How does a small protein hold on to a site made of a strand edge, hydrophobic helix faces and scattered charges? It has to satisfy backbone hydrogen bonds, cover nonpolar surface and place its own charges sensibly, all at once. Here the target is a LysR substrate-binding domain-containing protein from Mycobacteriaceae, and the binder is a 92-residue minibinder.

Target sequence: MKWHPLFTQPLYAVVDPEHPLAHREVIGFEELAGQPFVALDRNHTLRRIFDDACERHGIRPTIAFEGADICTLRGLIGAGLGVGVLPRAATPPPDIVEIAVDDTQLVRPIAVGWMTNRYLPPSAAAFRDTVIASCGLPEHDFKSAARRIAG

Starting binder: GSFNFGVIIFFDGNKLYFRPDSSEEPFSVELPPFTSSEFAKDLFALIIYALDDDVSSEEAIELLKKLLRAYGFDPDDFELDRKPFPELEEED

Predicted structure:
């Protein structure tokens, strides 16, 4: 097996619009200390990234709710049941606010992988090489491209 | 073992798999035998959009069908399927 990193997705603090932090453009991760958190279960990579961030910042989080998927967590946050640390939504619901966090390690890495002991067809190799080359340039607006396709 | 990446786009032959962070089953798309860089970029953009958990698996499949049609392919000729994501191990 081989893999190549492509890019990282920043994670955002996610709160309801009435939250005291909702007007902020950027926060330090430590500003979430003492909040009730809404998190994915421990089998998810996003949960491991969150737990590592808490450790790095000396925070012992209170997990008020544990959910199976990001859309459910956004619903709980919008209902005012806690705060979350999640990737940016492509189309954010109106009942949440996403706030940048000043932590360069608070990211979800994305990679491409392939089997080394199997034939990689030309179409798959071309796709891999195109994606790697595209991610080496300034970020293209992938979300706008996807929305145009959806049409 | 485990791997350090949150999201993996994985090839097995001409099939592209992706492993979401959520509990949703991964899905695969069979690549056409001749792909352009434009198709590859659009397919990648669609994959990232679907992996952000804003899009149901049903919606993602319908978007993949639209993309295939836009590039002159018949979606019925392609396997758009849910398959077990291959177990990946960190290489030393």
């Amino acid at each position: 097996m081989k893999w190549h990193p492509l890019f990282t997705q920043p994670l955002y603090a996610v709160v309801d619009p009435e939250h005291p932090l909702a007007h902020r453009e950027v926060i330090g991760f430590e500003e979430l200390a003492g909040q009730p958190f809404v998190a994915l279960d421990r089998n998810h990579t996003l949960r491991r990234i969150f737990d590592d961030a808490c450790e790095r910042h000396g925070i012992r989080p209170t997990i008020a709710f544990e959910g199976a998927d990001i859309c459910t967590l956004r619903g709980l946050i919008g209902a005012g049941l806690g705060v979350g640390v999640l990737p940016r939504a492509a189309t954010p619901p109106p009942d949440i606010v996403e706030i940048a966090v000043d932590d360069t390690q608070l990211v979800r890495p994305i990679a491409v992988g392939w089997m080394t002991n199997r034939y990689l067809p030309p179409s798959a190799a071309a796709f891999r090489d195109t994606v790697i080359a595209s991610c080496g340039l300034p970020e293209h607006d992938f979300k706008s491209a996807a929305r145009r396709i959806a049409g | 073992g485990s791997f350090n990446f949150g999201v993996i786009i994985f090839f097995d032959g001409n099939k592209l798999y992706f492993r979401p962070d959520s509990s949703e089953e991964p899905f695969s798309v069979e690549l056409p035998p001749f792909t352009s860089s434009e198709f590859a970029k659009d397919l990648f953009a669609l994959i990232i959009y679907a992996l952000d958990d804003d899009v149901s698996s049903e919606e993602a499949i319908e978007l993949l069908k639209k993309l295939l049609r836009a590039y002159g392919f018949d979606p019925d000729d392609f396997e758009l399927d849910r398959k077990p994501f291959p177990e990946l191990e960190e290489e030393d």

Every structure and binding call here is computed; none is measured. Each round makes changes to the baseline, the best design so far. Changed residues always belong to the binder, and the partners they contact belong to the target.

Round 1. What do S23W, in a loop, and A45I, in the first helix, do?

Prediction: Computed binding holds level, so the baseline stays. I45 keeps alanine's contacts with target F142 and A145 and reaches A146 and I149. W23 finds no steady partner, where serine grazed H44 and A68. The wider hydrophobic contact brings the pair no net gain.

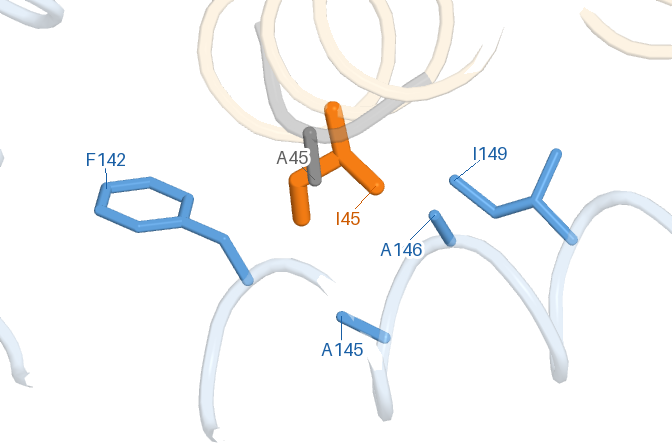
A45I beside target F142, A145, A146 and I149, with the old side chain gray, the new one orange and target residues blue. Each close-up shows one of several predicted models, with close polar atoms joined by dashes; a bond that most other predictions lack is treated as absent in the text.

Round 2. How does the binder fare with P20E, in the second strand, and K41L, in the first helix?

Prediction: Computed binding goes up, and this becomes the baseline. Position 20 has no steady contact before or after, and L41 rests on target T130 as lysine did. Binder K66 gains a hydrogen bond to the backbone of I149. Leucine may suit the helix surface better, but the contacts single out neither change.

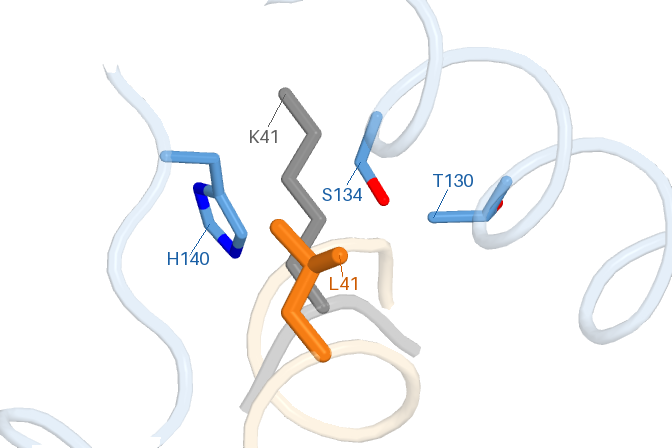
K41L with target T130, S134 and H140.

Round 3. What follows from D21H and E89V, in loops, with L51W in the first helix?

Prediction: The set is predicted to be harmless, with no gain, and is dropped. Positions 21 and 89 lose faint contacts with target H44, T45 and M1. Tryptophan at 51 only brushes R108, as leucine did, so its large ring adds little packing.

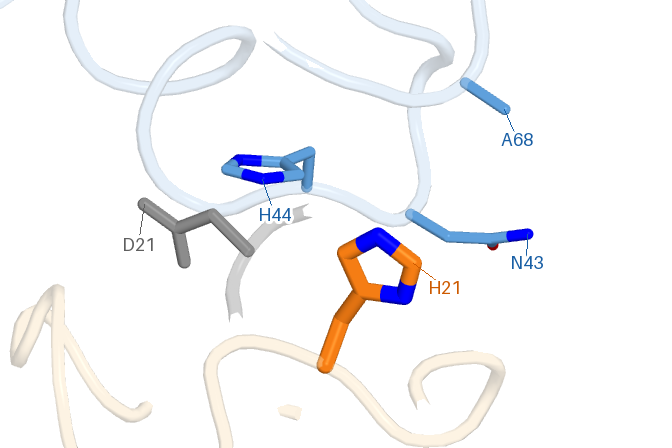
D21H near target N43, H44 and A68, with the old binder laid onto the new pose.

Round 4. What about the loop changes G1S and T35I, with V7I in the first strand?

Prediction: These are computed to be favorable and are carried forward. I7 keeps valine's backbone hydrogen bonds to target P109 and A111 and its packing against R108 and I110. I35 settles against S123 and F127, where threonine only skimmed the helix, while S1 stays free. Better hydrophobic cover of F127 is a plausible cause, though it is not isolated.

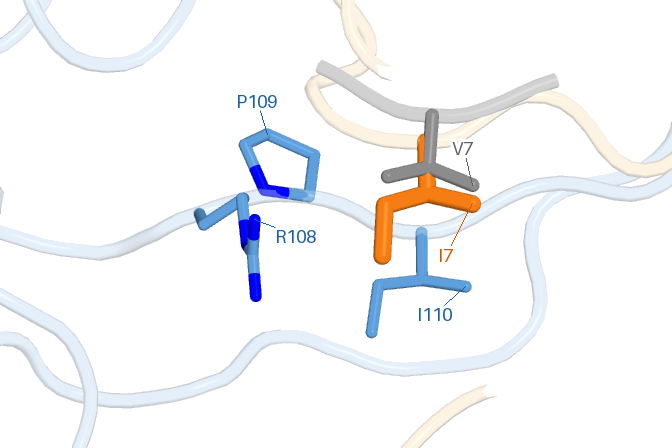
V7I against target R108, P109 and I110.

Round 5. How do F5L in the opening loop, L16W in the second strand and D53Y in the first helix fare?

Prediction: Computed binding goes down, and the baseline stands. L5 keeps target W3 and A111 and gains a backbone bond to T45, but loses P5 and P109. W16 spreads from F127 onto V112 and A124, while binder F11 loses F127, suggesting crowding. Y53 trades a salt bridge with R74 for a hydrogen bond to R147, and binder D12 loses its bridge to R118. Any of these could contribute.

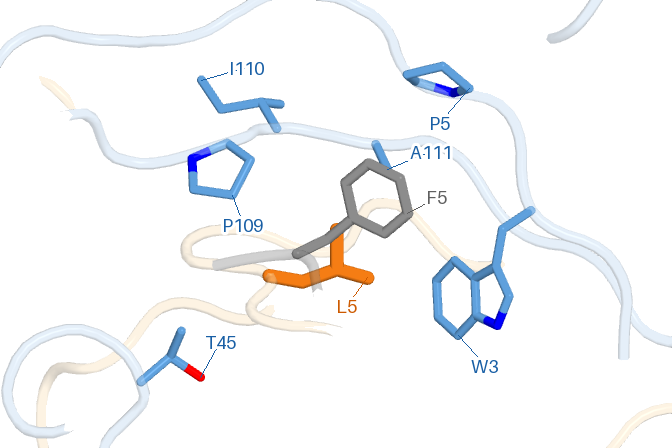
F5L among target W3, P5, T45, P109, I110 and A111.

Round 6. What happens when the first helix takes L41R, L43T and A45G?

Prediction: Computed binding is about the same, and none is kept. R41 moves from target T130 and H140 to S134, and T43 still meets F127. G45 only grazes the F142 and A146 patch that alanine packed against. Together with round 1, this suggests position 45 tolerates a range of sizes.

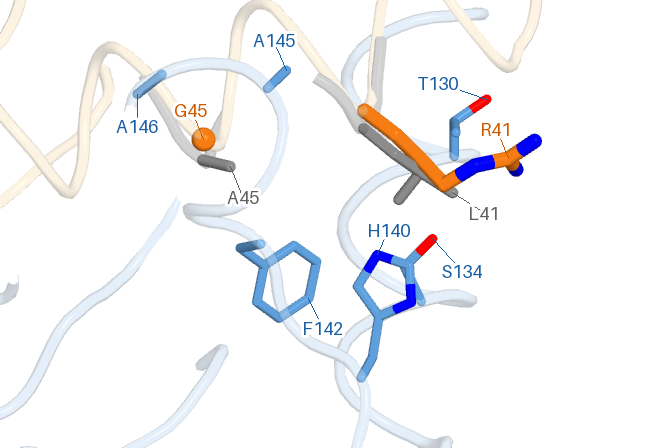
L41R and A45G with target T130, S134, H140, F142, A145 and A146.

Round 7. What comes of F3Y and F5L in the opening loop, with F11Y in the first strand?

Prediction: The trio is predicted to be harmless but no better, so the baseline remains. Y3 lets go of target M1 and W3, and L5 makes only glancing contacts. Y11 leaves the hydrophobic pocket around V112, A124 and F127 for R118. The strand appears to slip: binder I8 takes over bonding to G113, and I7 loses P109. The contacts do not explain why this rearrangement costs so little.

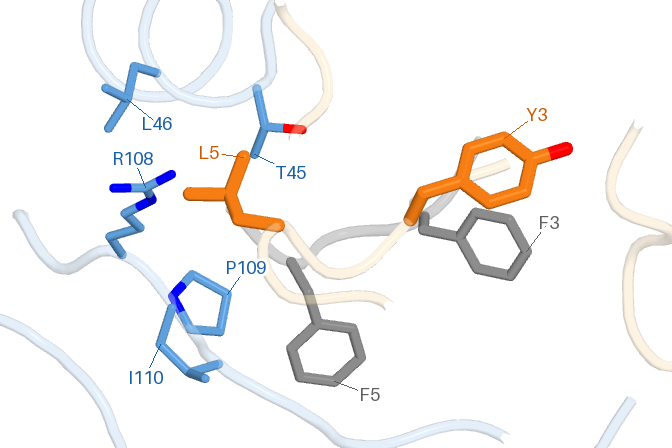
F5L and F3Y near target T45, L46, R108, P109 and I110, with the old binder laid onto the new pose.

Round 8. Does it matter if the first strand takes F10V and the loops take S23G and L31I?

Prediction: Computed binding barely moves, and the changes are set aside. V10 keeps only target M1, whereas phenylalanine also covered G113, W114 and M115. I31 holds S123 but loses A124, and G23 gives up a faint touch on N43. The large ring at 10 seems dispensable in this combination.

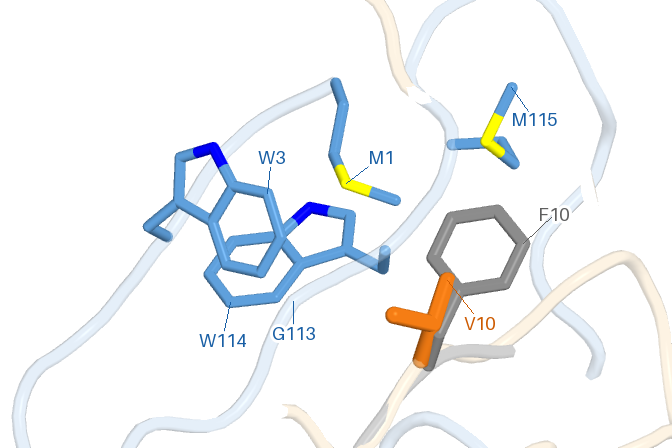
F10V with target M1, W3, G113, W114 and M115.

Round 9. What is the effect of the loop changes F3H and D21T?

Prediction: The pair is predicted to be helpful and joins the baseline. H3 gives up phenylalanine's packing on target M1 and W3, and T21 only brushes T45. Elsewhere, binder I8 picks up W3, and D53 swaps its R74 salt bridge for a hydrogen bond to the T91 backbone. These exchanges offer no clear reason for the gain.

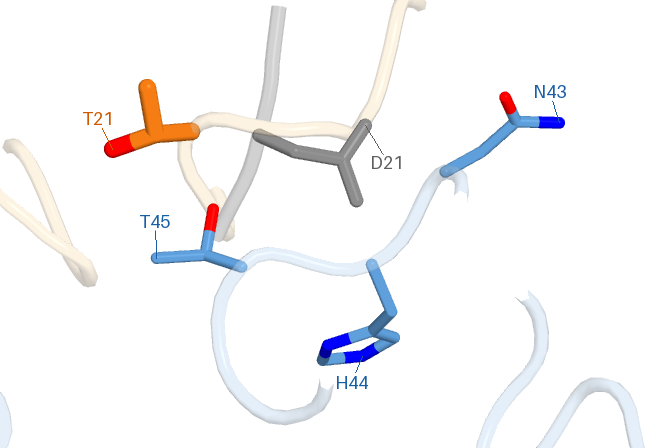
D21T beside target N43, H44 and T45.

Round 10. Where does F5Y in the opening loop lead, together with F11L and D12E in the first strand?

Prediction: Computed binding rises, giving a new baseline. L11 keeps the backbone bond to target G113 and the packing on V112, A124 and F127, trading W114 and L120 for R128. E12 preserves the salt bridge to R118. Y5 withdraws from W3, P109 and A111 in this model. Leucine may fit the pocket more comfortably than a ring, but the credit cannot be divided.

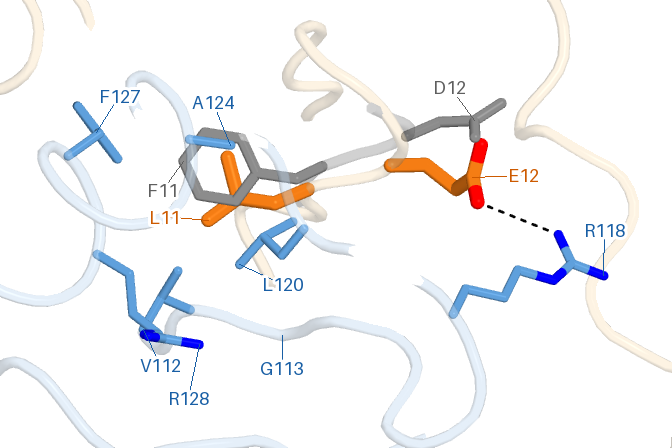
F11L and D12E with target V112, G113, R118, L120, A124, F127 and R128.

Round 11. What do S2P, near the N terminus, and D52N, in the first helix, bring?

Prediction: They are computed to be neutral and are not kept. Position 2 stays free. N52 loses salt bridges to target R108 and K143, but hydrogen-bonds to R108, keeps Q9 and R74, and removes a like-charge approach to E139. Lost attraction and relieved repulsion may roughly cancel.

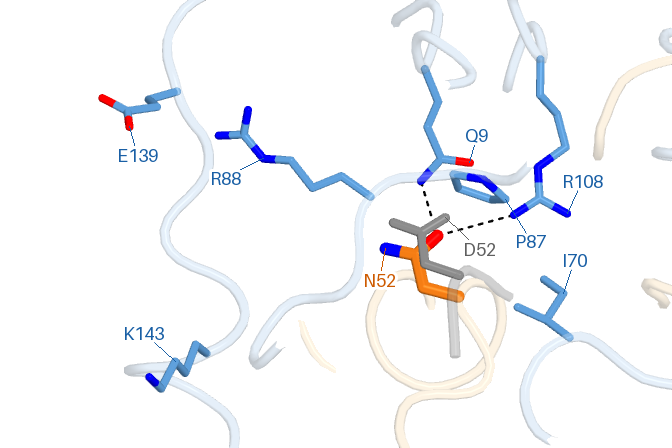
D52N among target Q9, I70, P87, R88, R108, E139 and K143.

Round 12. How do S37D and F44Y, in the first helix, and E90K, in the tail, play out?

Prediction: Computed binding is essentially unchanged, as is the baseline. D37 turns a faint contact with target T130 into a hydrogen bond. Y44 keeps L6, F127, V131 and F142 but loses F7, and position 90 remains unengaged. This hydrophobic pocket appears to accept either ring.

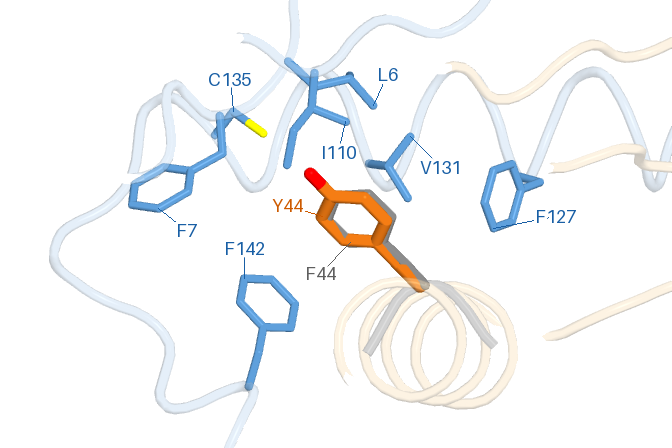
F44Y with target L6, F7, I110, F127, V131, C135 and F142.

Round 13. What happens with the neighboring loop changes S22G and S23D?

Prediction: The pair is predicted to be harmful and is discarded. S22 hydrogen-bonded to target N43 through both backbone and side chain, and S23 rested against the same residue. Neither replacement keeps a steady contact. Releasing the loop with nothing in return may explain the drop.

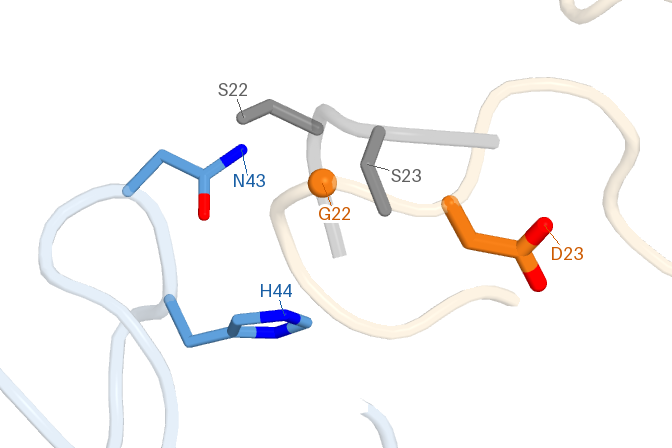
S22G and S23D beside target N43 and H44.

Round 14. What do the loop changes T21N, S22G and D54G do together?

Prediction: They are computed to be favorable and enter the baseline. G22 again gives up the bonds to target N43, but N21 now anchors the loop to T45 through backbone and side chain. The backbones of binder H3 and Y5 also bond to T45, and H3 to R48. G54 sacrifices contact with I70 but removes a negative charge beside D69. The new anchor, the relieved repulsion or both could account for the gain.

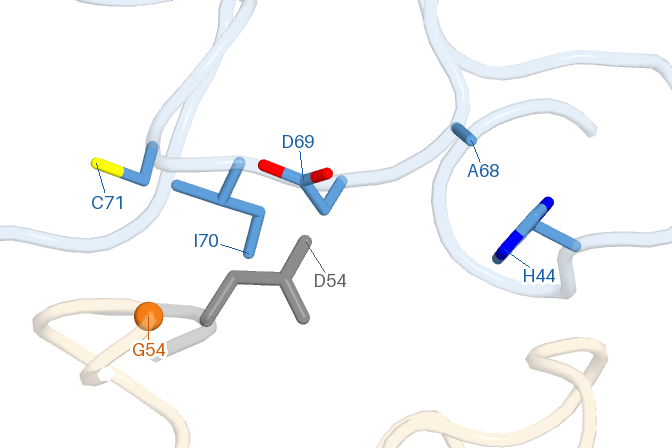
D54G near target H44, A68, D69, I70 and C71.

Round 15. What results from S23D in the loop, with Y49K and D52N in the first helix?

Prediction: Computed binding falls, so the baseline holds. K49 keeps target A90 but loses A146 and A150, which the tyrosine covered. N52 replaces the R108 salt bridge with a hydrogen bond, D23 only grazes N43, and binder H3 loses its bonds to T45 and R48. Since D52N was tolerated in round 11, suspicion falls more on Y49K and on S23D, which also featured in round 13.

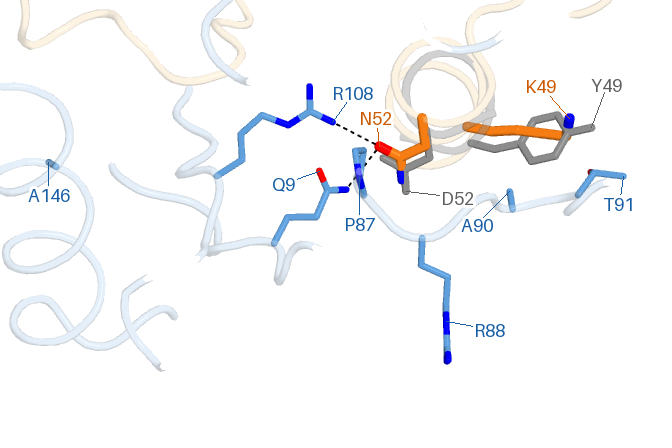
D52N and Y49K with target Q9, P87, R88, A90, T91, R108 and A146.

The best design is the one from round 14, which also carries the changes of rounds 2, 4, 9 and 10. It is predicted to bind far better than the start, with a confidently modelled interface.

Final binder: SSHNYGIIIFLEGNKLYFRENGSEEPFSVELPPFISSEFALDLFALIIYALDDGVSSEEAIELLKKLLRAYGFDPDDFELDRKPFPELEEED

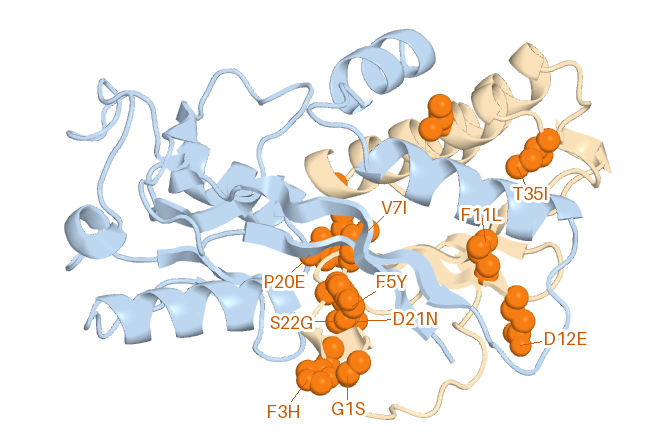
The final complex, with the target pale blue, the binder pale orange and side chains that differ from the start as orange spheres.

What does this target want? The predictions favor a binder strand, positions 7 to 11, whose backbone pairs with target P109, A111 and G113. They favor hydrophobic side chains around target F127, supplied by binder I9, L11, L16, I35 and L43, and an aromatic ring at 44 against L6, V131 and F142. Binder Y49 covers a patch of target alanines.

At the rim, the favored design places acids at 12, 20 and 52 against target R118 and R108, although asparagine at 52 can be tolerated. Its N21 hydrogen-bonds to T45, and it has no acid at 54 beside D69.

The predictions argue against freeing the loop at 21 to 23 without a new anchor. They also suggest caution with aspartate at 23, tryptophan at 16, tyrosine at 53 and lysine at 49, though each was tried only alongside other changes. Extra bulk at 23, 45 or 51 brings no predicted gain.